Designing a nanobody against HypC

The surface we are covering belongs to HypC, a bacterial hydrogenase maturation factor. It is a patch of strands and neighboring loops that mixes aliphatic, aromatic and polar side chains.

Target sequence: MCLAVPGRILSITGDDPLMRLGRVDFGGILKEINLAYTPEAEVGDHVLVHVGFAITVIDEAEAEKVFSHLRELGELDELTEAEG

Starting nanobody: EVQLLESGGGEVQPGGSLRLSCAASGFIDRYTVYSWYRQAPGKQREWVSVIYPGGSTNYAESVKGRFTISRDNAKNTLYLQMSSLRAEDTAVYYCAKLSPDPDGIPVLYWGQGTLVTVKP

In silico complex, binder last:
């Protein structure tokens, strides 16, 4: 999976640059994300996340555009799920 | 199967200089972050310096202006140039890298360390 998913940083733990971890909200889903590549990121910032770590800080408007696009793709993925 | 190997440690007088090297196995890729850490006797390990894939660097305040991190991609080697050394710089110095594994999960790798002693 090579998609970059936007999320909002809710909290940051650690002052270790290699293990700087953020709790990131992806539209209600919370995951721990490595922030080592985005040392400028702060609580409240939006980041693009790829393969478990943030790759860039983005503004809220850009995050909304990317998230809206991913929602459209997710509707297609829902058609492939079995109802059980 | 050693990923990181430090060298260049030794004894030095206050105000002196040393250059630490860290031989890294494998490729430096666009997701690898390299760093130096140190651990003085009886203290917790502390971060010293970091170099990001794009080449930007940062330093702990206690070493800023005295230490320089760099890398040589052709030799696959990380360096820490230390100058104006002080007694409080005495420690075992470790290089470290943060790199994705084949599943894309960041994994932290450590070297074995090299001892730096600053003595009168």
């Amino acid at each position: 999976m090579c998609l970059a998913v936007p999320g909002r940083i809710l909290s940051i733990t650690g002052d270790d640059p290699l293990m700087r971890l953020g709790r990131v909200d992806f539209g209600g889903i919370l995951k721990e994300i490595n922030l080592a590549y985005t040392p400028e990121a702060e609580v409240g910032d939006h980041v693009l996340v790829h393969v478990g770590f943030a790759i860039t800080v983005i503004d809220e408007a850009e995050a909304e555009k990317v998230f809206s696009h991913l929602r459209e793709l997710g509707e297609l993925d829902e058609l492939t799920e079995a109802e059980g | 199967e050693v990923q990181l190997l430090e060298s260049g440690g030794g004894e030095v007088q206050p105000g002196g200089s040393l250059r630490l090297s860290c031989a890294a196995s494998g490729f430096i890729d666009r997701y690898t972050v390299y760093s130096w850490y140190r651990q003085a006797p009886g203290k917790q390990r502390e971060w010293v310096s970091v170099i990001y894939p794009g080449g930007s660097t940062n330093y702990a305040e206690s070493v800023k202006g005295r230490f320089t991190i760099s890398r040589d991609n052709a030799k696959n080697t990380l360096y820490l140039q230390m100058s104006s050394l002080r007694a409080e710089d005495t420690a075992v110095y470790y290089c470290a890298k943060l790199s994705p594994d084949p599943d894309g999960i960041p994994v932290l790798y450590w070297g074995q360390g090299t001892l730096v002693t600053v003595k009168p």

The target's strands contribute Asn34, His50, Phe53 and Ile55, and its loops add Asp16 through Met19, Ala36, Tyr37, Pro39, Val51 and Gly52. Numbering runs sequentially along each chain and follows no antibody scheme. Every structure and binding effect here is computed, and none has been tested experimentally. Each step is compared with the parent sequence, meaning the best design so far.

1. Is the binder variant with Leu98Ala and Pro106Ile better, worse or tied? Result: worse, by prediction. Both substitutions lie in CDR3, the third binding loop, where one shortens a hydrophobic side chain and the other removes proline's backbone constraint. Neither design can be placed reliably on the target, so contacts cannot explain the loss. We keep the starting sequence.

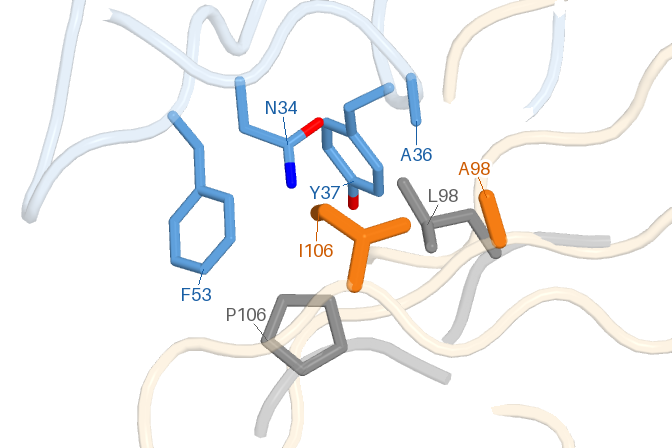
Leu98Ala and Pro106Ile near target Asn34, Tyr37 and Phe53, with the old binder laid onto the new pose, old side chains gray, new ones orange and target residues blue. Each close-up shows one of several predicted models, with close polar atoms joined by dashes; the discussion ignores those that don't recur across predictions.

2. How would Tyr31Phe change the binder's engagement with the target? Result: predicted engagement stays about the same. This CDR1 substitution removes a hydroxyl and keeps the ring. Both poses are too uncertain to tell us what that ring touches, and the parent sequence stands.

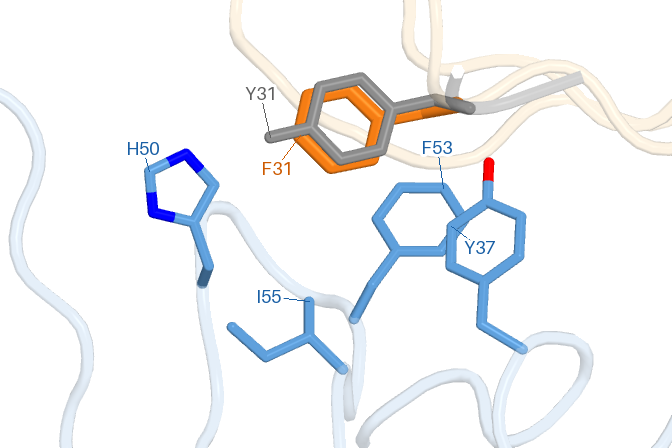
Tyr31Phe near target Tyr37, His50, Phe53 and Ile55.

3. Could Asp29Ser with Tyr34Trp give the binder a tighter hold? Result: no, the modeled hold stays similar. CDR1 loses a charge and gains a larger ring. The parent offers no dependable pose for comparison, and neither new residue touches the target consistently. Neither is kept.

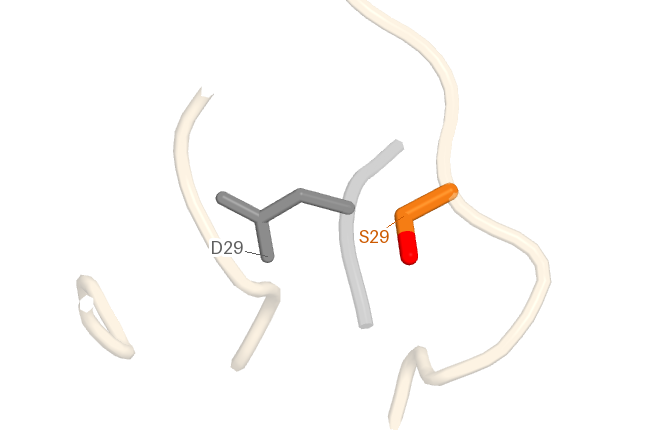
Asp29Ser, with no target residue near enough to draw.

4. Should Val33Ile be considered a gain-of-binding variant? Result: yes, the predicted gain is large. Where the parent had no reliable placement, Ile33 in CDR1 now rests against target Tyr37 and Phe53. Isoleucine keeps valine's branching and adds one carbon, which may provide the reach to fill space beside those rings. This becomes the parent sequence.

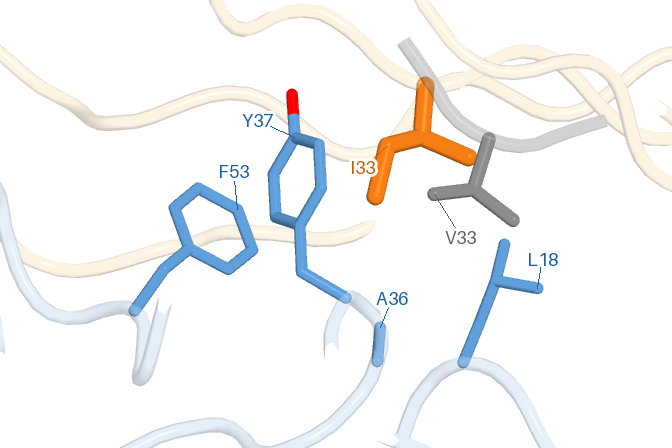
Val33Ile near target Leu18, Ala36, Tyr37 and Phe53.

5. Which tag fits Tyr31Thr: better, worse or tie? Result: worse in the model. Binder Tyr31 lies against target His50 and Val51, with a hydrogen bond to His50 and a backbone hydrogen bond to target Tyr37. Threonine only grazes that tyrosine. The binder shifts, gaining contacts with target Pro17, Leu18 and Pro39 while CDR2 loses those with Ala36 and Tyr37. A large ring at position 31 probably helps anchor the pose, and we discard threonine.

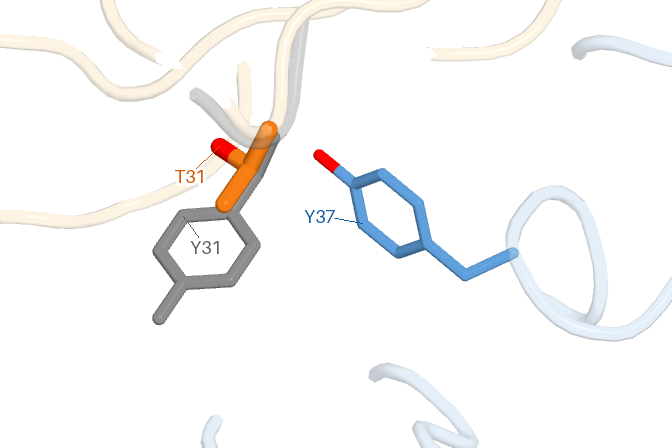
Tyr31Thr near target Tyr37, with the old binder laid onto the new pose.

6. What would Asp103Phe do to engagement? Result: it is predicted to weaken it. Neither side chain at this CDR3 position makes a lasting target contact. Yet the pose moves toward new contacts with target Pro17, Leu18 and Pro39, and binder Tyr31 loses target His50 and Val51. The cost appears to be indirect, and Asp103 stays.

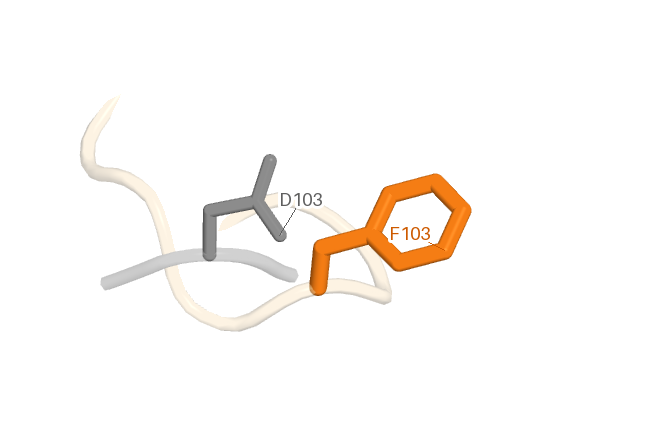
Asp103Phe, with the old binder laid onto the new pose and no target residue in range.

7. Could Pro106Met tighten the binder's hold? Result: no, we expect a far looser hold. Pro106 in CDR3 nestles against target Asn34, Gly52 and Phe53, whereas the methionine variant has no trustworthy pose. Proline's compact ring plausibly both fits this surface and shapes the loop, a combination that a long, flexible side chain would struggle to match. We retain proline.

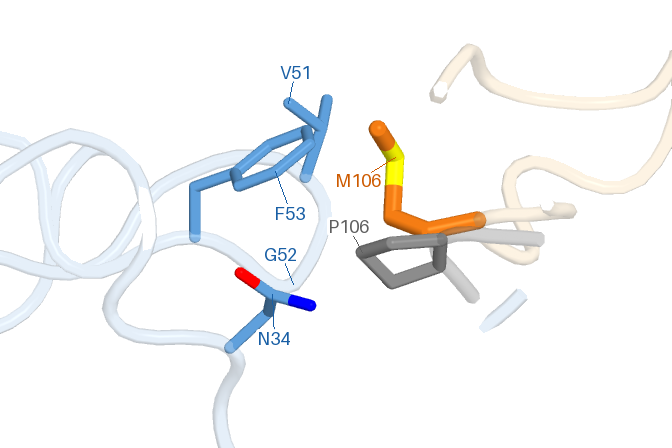
Pro106Met laid onto the earlier pose, near target Asn34, Val51, Gly52 and Phe53.

8. Does Asp103Gly count as a gain of binding? Result: no, computed binding is about neutral. Glycine, like aspartate, has no steady partner on the target. The backbone hydrogen bond between binder Gly104 and target Gly52 disappears, suggesting that this bond is dispensable here. The parent sequence is unchanged.

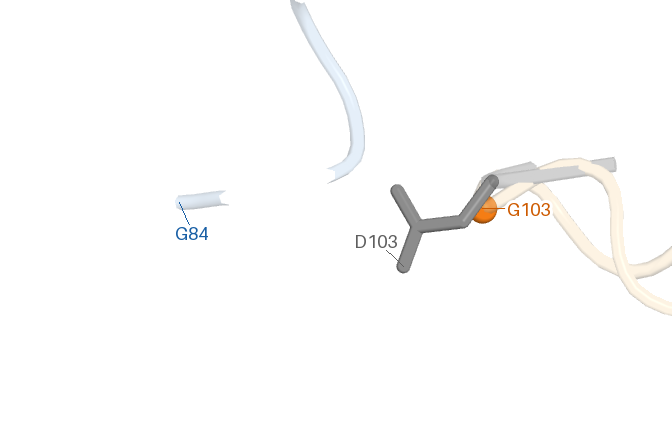
Asp103Gly near target Gly84.

9. Better, worse or tie for Arg30Leu with Thr32Met? Result: far worse, as modeled. Both original CDR1 residues only brush target Tyr37, but with two hydrophobic replacements the binder can no longer be placed reliably. Such light contacts hardly explain the loss. Loop shape may be involved, though we cannot separate the two substitutions, and we drop both.

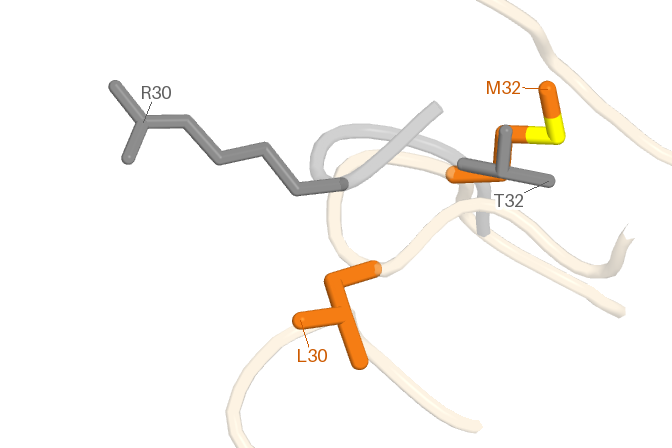
Arg30Leu and Thr32Met laid onto the earlier pose, with no target residue in range.

10. How would Asp103Thr alter engagement? Result: it leaves predicted engagement much as it was. Neither residue touches the target consistently. Since glycine also tied, the negative charge seems unnecessary, although phenylalanine warns us that bulk may carry a cost. We continue with aspartate.

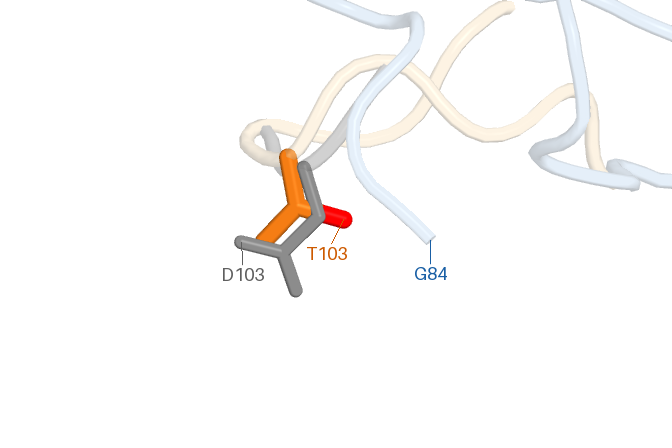
Asp103Thr near target Gly84.

11. Might Ile33Ala with Leu98Gln give a tighter hold? Result: no, the predicted hold is much looser. In the parent, Ile33 meets target Tyr37 and Phe53, while Leu98 meets target Leu18 and Phe53. Shortening one and making the other polar leaves no dependable pose. Lost hydrophobic packing is a likely cause, but we cannot say how much each contributes. Neither goes forward.

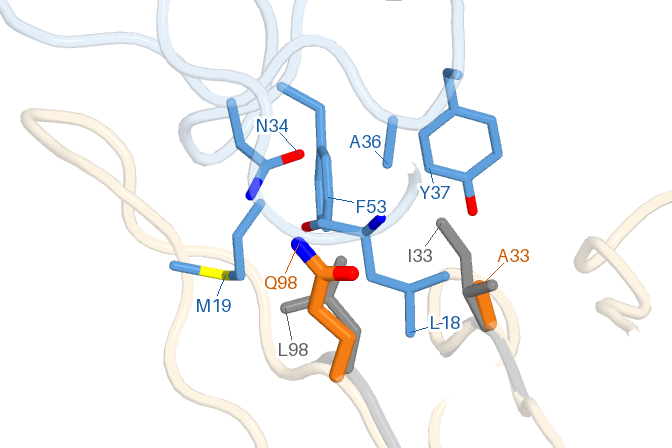
Ile33Ala and Leu98Gln laid onto the earlier pose, near target Leu18, Tyr37 and Phe53.

12. Should we call Leu98Ile a gain-of-binding variant? Result: no, it loses binding in the model. Both isomers touch target Leu18 and Phe53, and the variant even adds contacts elsewhere with target Pro17 and Leu18, so the contacts do not explain the decline. Perhaps branching closer to the backbone fits less comfortably. Leucine stays.

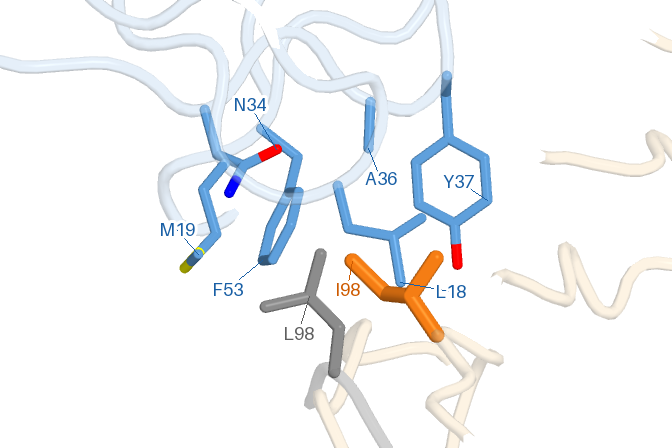
Leu98Ile near target Leu18, Met19, Tyr37 and Phe53.

13. How would you tag Ile28Thr with Tyr31Trp: better, worse or tie? Result: better, by prediction. Trp31 gives up the hydrogen bond to target His50 but preserves the backbone bond to target Tyr37. Its broader ring still covers target His50 and Val51, and now also Tyr37, Phe53 and Ile55. Position 28, also in CDR1, makes no stable contact before or after. Wider packing is thus the likelier explanation, although tryptophan is never tested alone. Both substitutions enter the parent sequence.

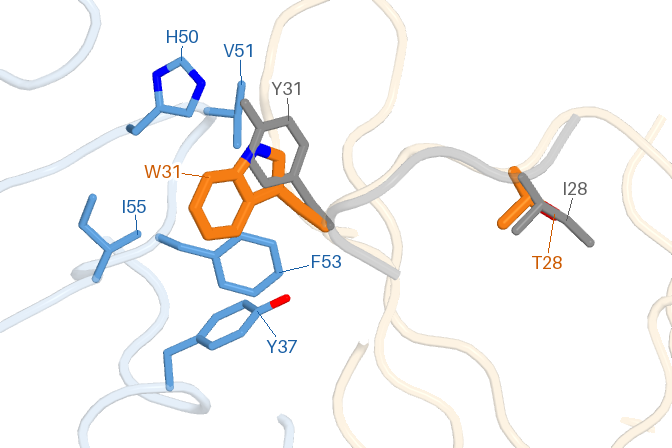
Ile28Thr and Tyr31Trp, with target Tyr37, His50, Val51, Phe53 and Ile55.

14. How would engagement respond to Ser35Gly? Result: it is expected to stay about level. Removing this CDR1 side chain ends its contact with target Leu18. Binder Ile33 and the binder's own framework Tyr37 pick up that leucine, while Ile33 leaves target Phe53. These exchanges may roughly cancel, and we keep serine.

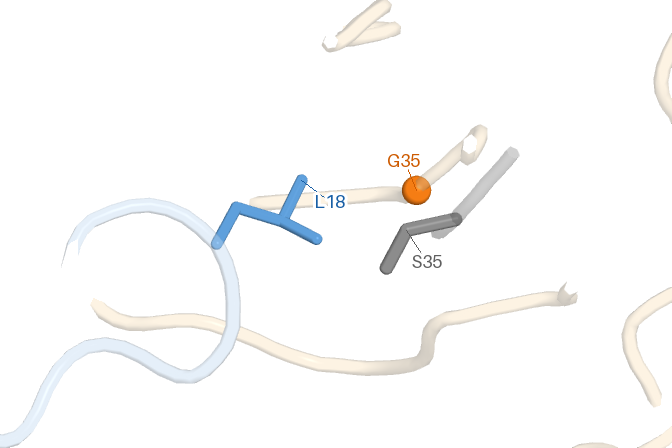
Ser35Gly near target Leu18.

15. Could Pro53Gln strengthen the hold? Result: no, the modeled hold loosens. Pro53 in CDR2 sits against target Tyr37, whereas glutamine finds no lasting contact. Proline rings often pair well with aromatic faces, and losing that fit, or the loop's stiffness, could account for the decline. The parent sequence stands.

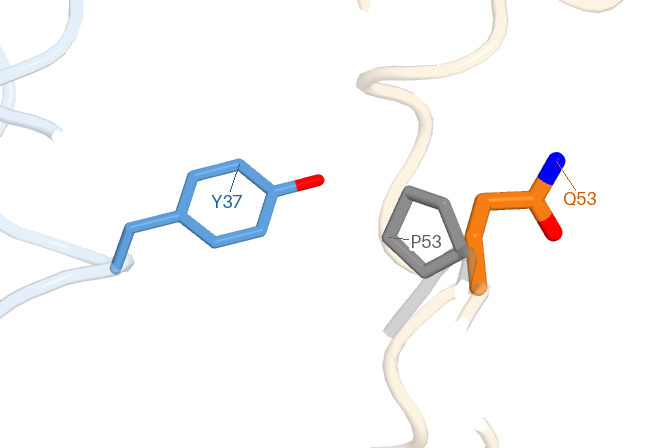
Pro53Gln near target Tyr37.

16. Is Tyr52Gly a gain-of-binding variant? Result: no, the predicted loss is large. Tyr52 in CDR2 forms a hydrogen bond with the backbone of target Ala36 and leans on target Tyr37. Glycine has no side chain for either job and makes a loop more flexible, which may be why no convincing pose remains. Tyrosine is retained.

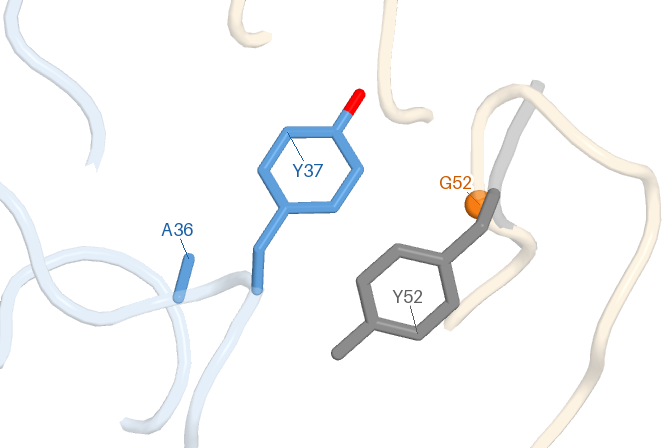
Tyr52Gly laid onto the earlier pose, near target Ala36 and Tyr37.

17. Does Val50Met come out better, worse or tied? Result: better, as computed. Both residues at this CDR2 position touch target Leu18, and binder Ile33 loses its contact with target Phe53, so the contacts alone do not explain the gain. The longer, more pliable methionine may mold itself more closely around the leucine. It joins the parent sequence.

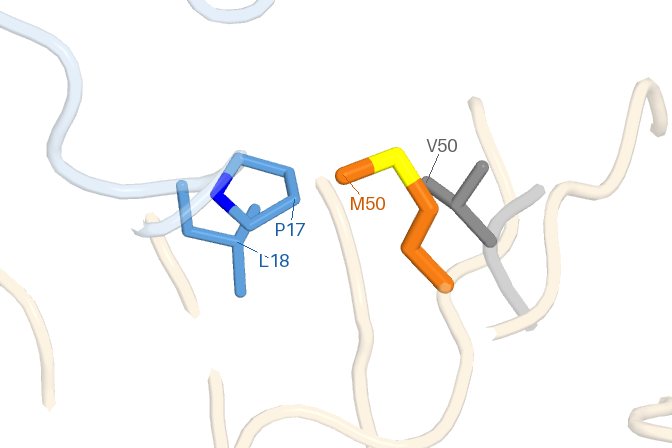
Val50Met near target Pro17 and Leu18.

18. How would Gly104Trp change engagement? Result: it weakens predicted engagement. Glycine in CDR3 makes a backbone-to-backbone hydrogen bond with target Gly52. Tryptophan instead reaches the target's Val5, Phe26, Lys31, Ile33, Val49, Glu78 and Leu79, and hydrogen-bonds to Glu78. Meanwhile, binder Ser35 loses target Leu18 and binder Pro106 loses target Asn34. Accommodating the ring may disturb the existing fit more than the new contacts repay, and we keep glycine.

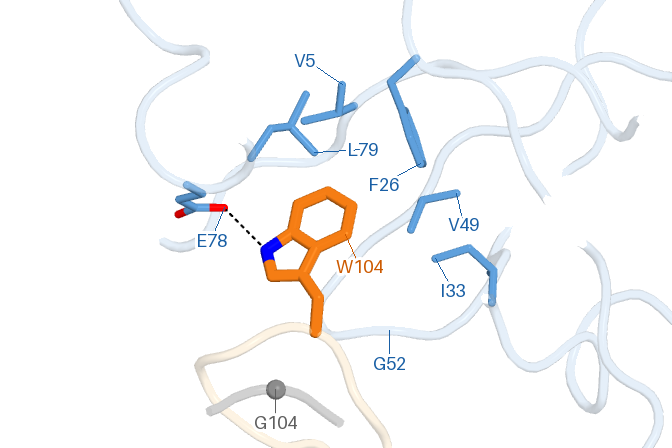
Gly104Trp near target Val5, Phe26, Ile33, Val49, Gly52, Glu78 and Leu79.

The best design overall comes from step 17 and carries Ile28Thr, Tyr31Trp, Val33Ile and Val50Met. It is predicted to be far better than the start, with moderate confidence in its modeled interface.

Final nanobody: EVQLLESGGGEVQPGGSLRLSCAASGFTDRWTIYSWYRQAPGKQREWVSMIYPGGSTNYAESVKGRFTISRDNAKNTLYLQMSSLRAEDTAVYYCAKLSPDPDGIPVLYWGQGTLVTVKP

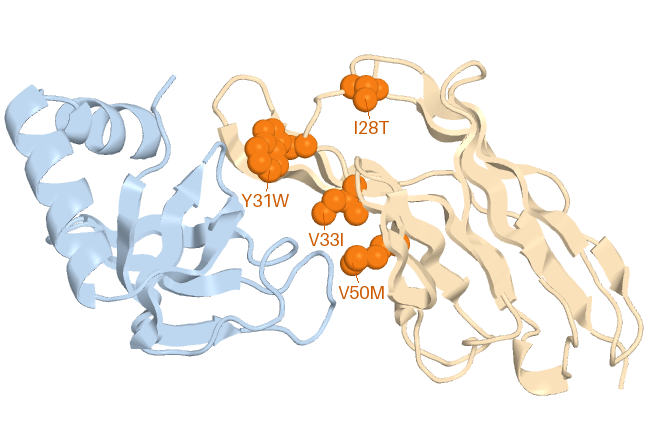
The whole final complex, with the target pale blue, the binder pale orange and side chains that differ from the start as orange spheres.

So what does HypC want from a binder? The predictions favor well-fitted hydrophobic and aromatic packing around target Leu18, Tyr37 and Phe53. In the binder's CDR1, that means isoleucine at 33 and a broad aromatic at 31, where tryptophan, introduced alongside Thr28, reaches across to target Ile55. In CDR2 they favor Met50 against target Leu18, with Tyr52 and Pro53 against target Tyr37. In CDR3 they favor Leu98 and a compact Pro106 beside target Phe53. Binder Tyr37, Trp47, Pro100 and Leu108 also touch the target in the model, but no step tests them.

The predictions argue against shrinking the binder's rings at 31 and 52, replacing the prolines at 53 and 106 with flexible side chains, moving the branch at 98, or placing bulky aromatics at 103 and 104. They also disfavor making 30 and 32 hydrophobic together, or pairing a small residue at 33 with a polar one at 98. On this surface, modeled binding appears to depend more on how well a side chain fits than on how many residues it touches.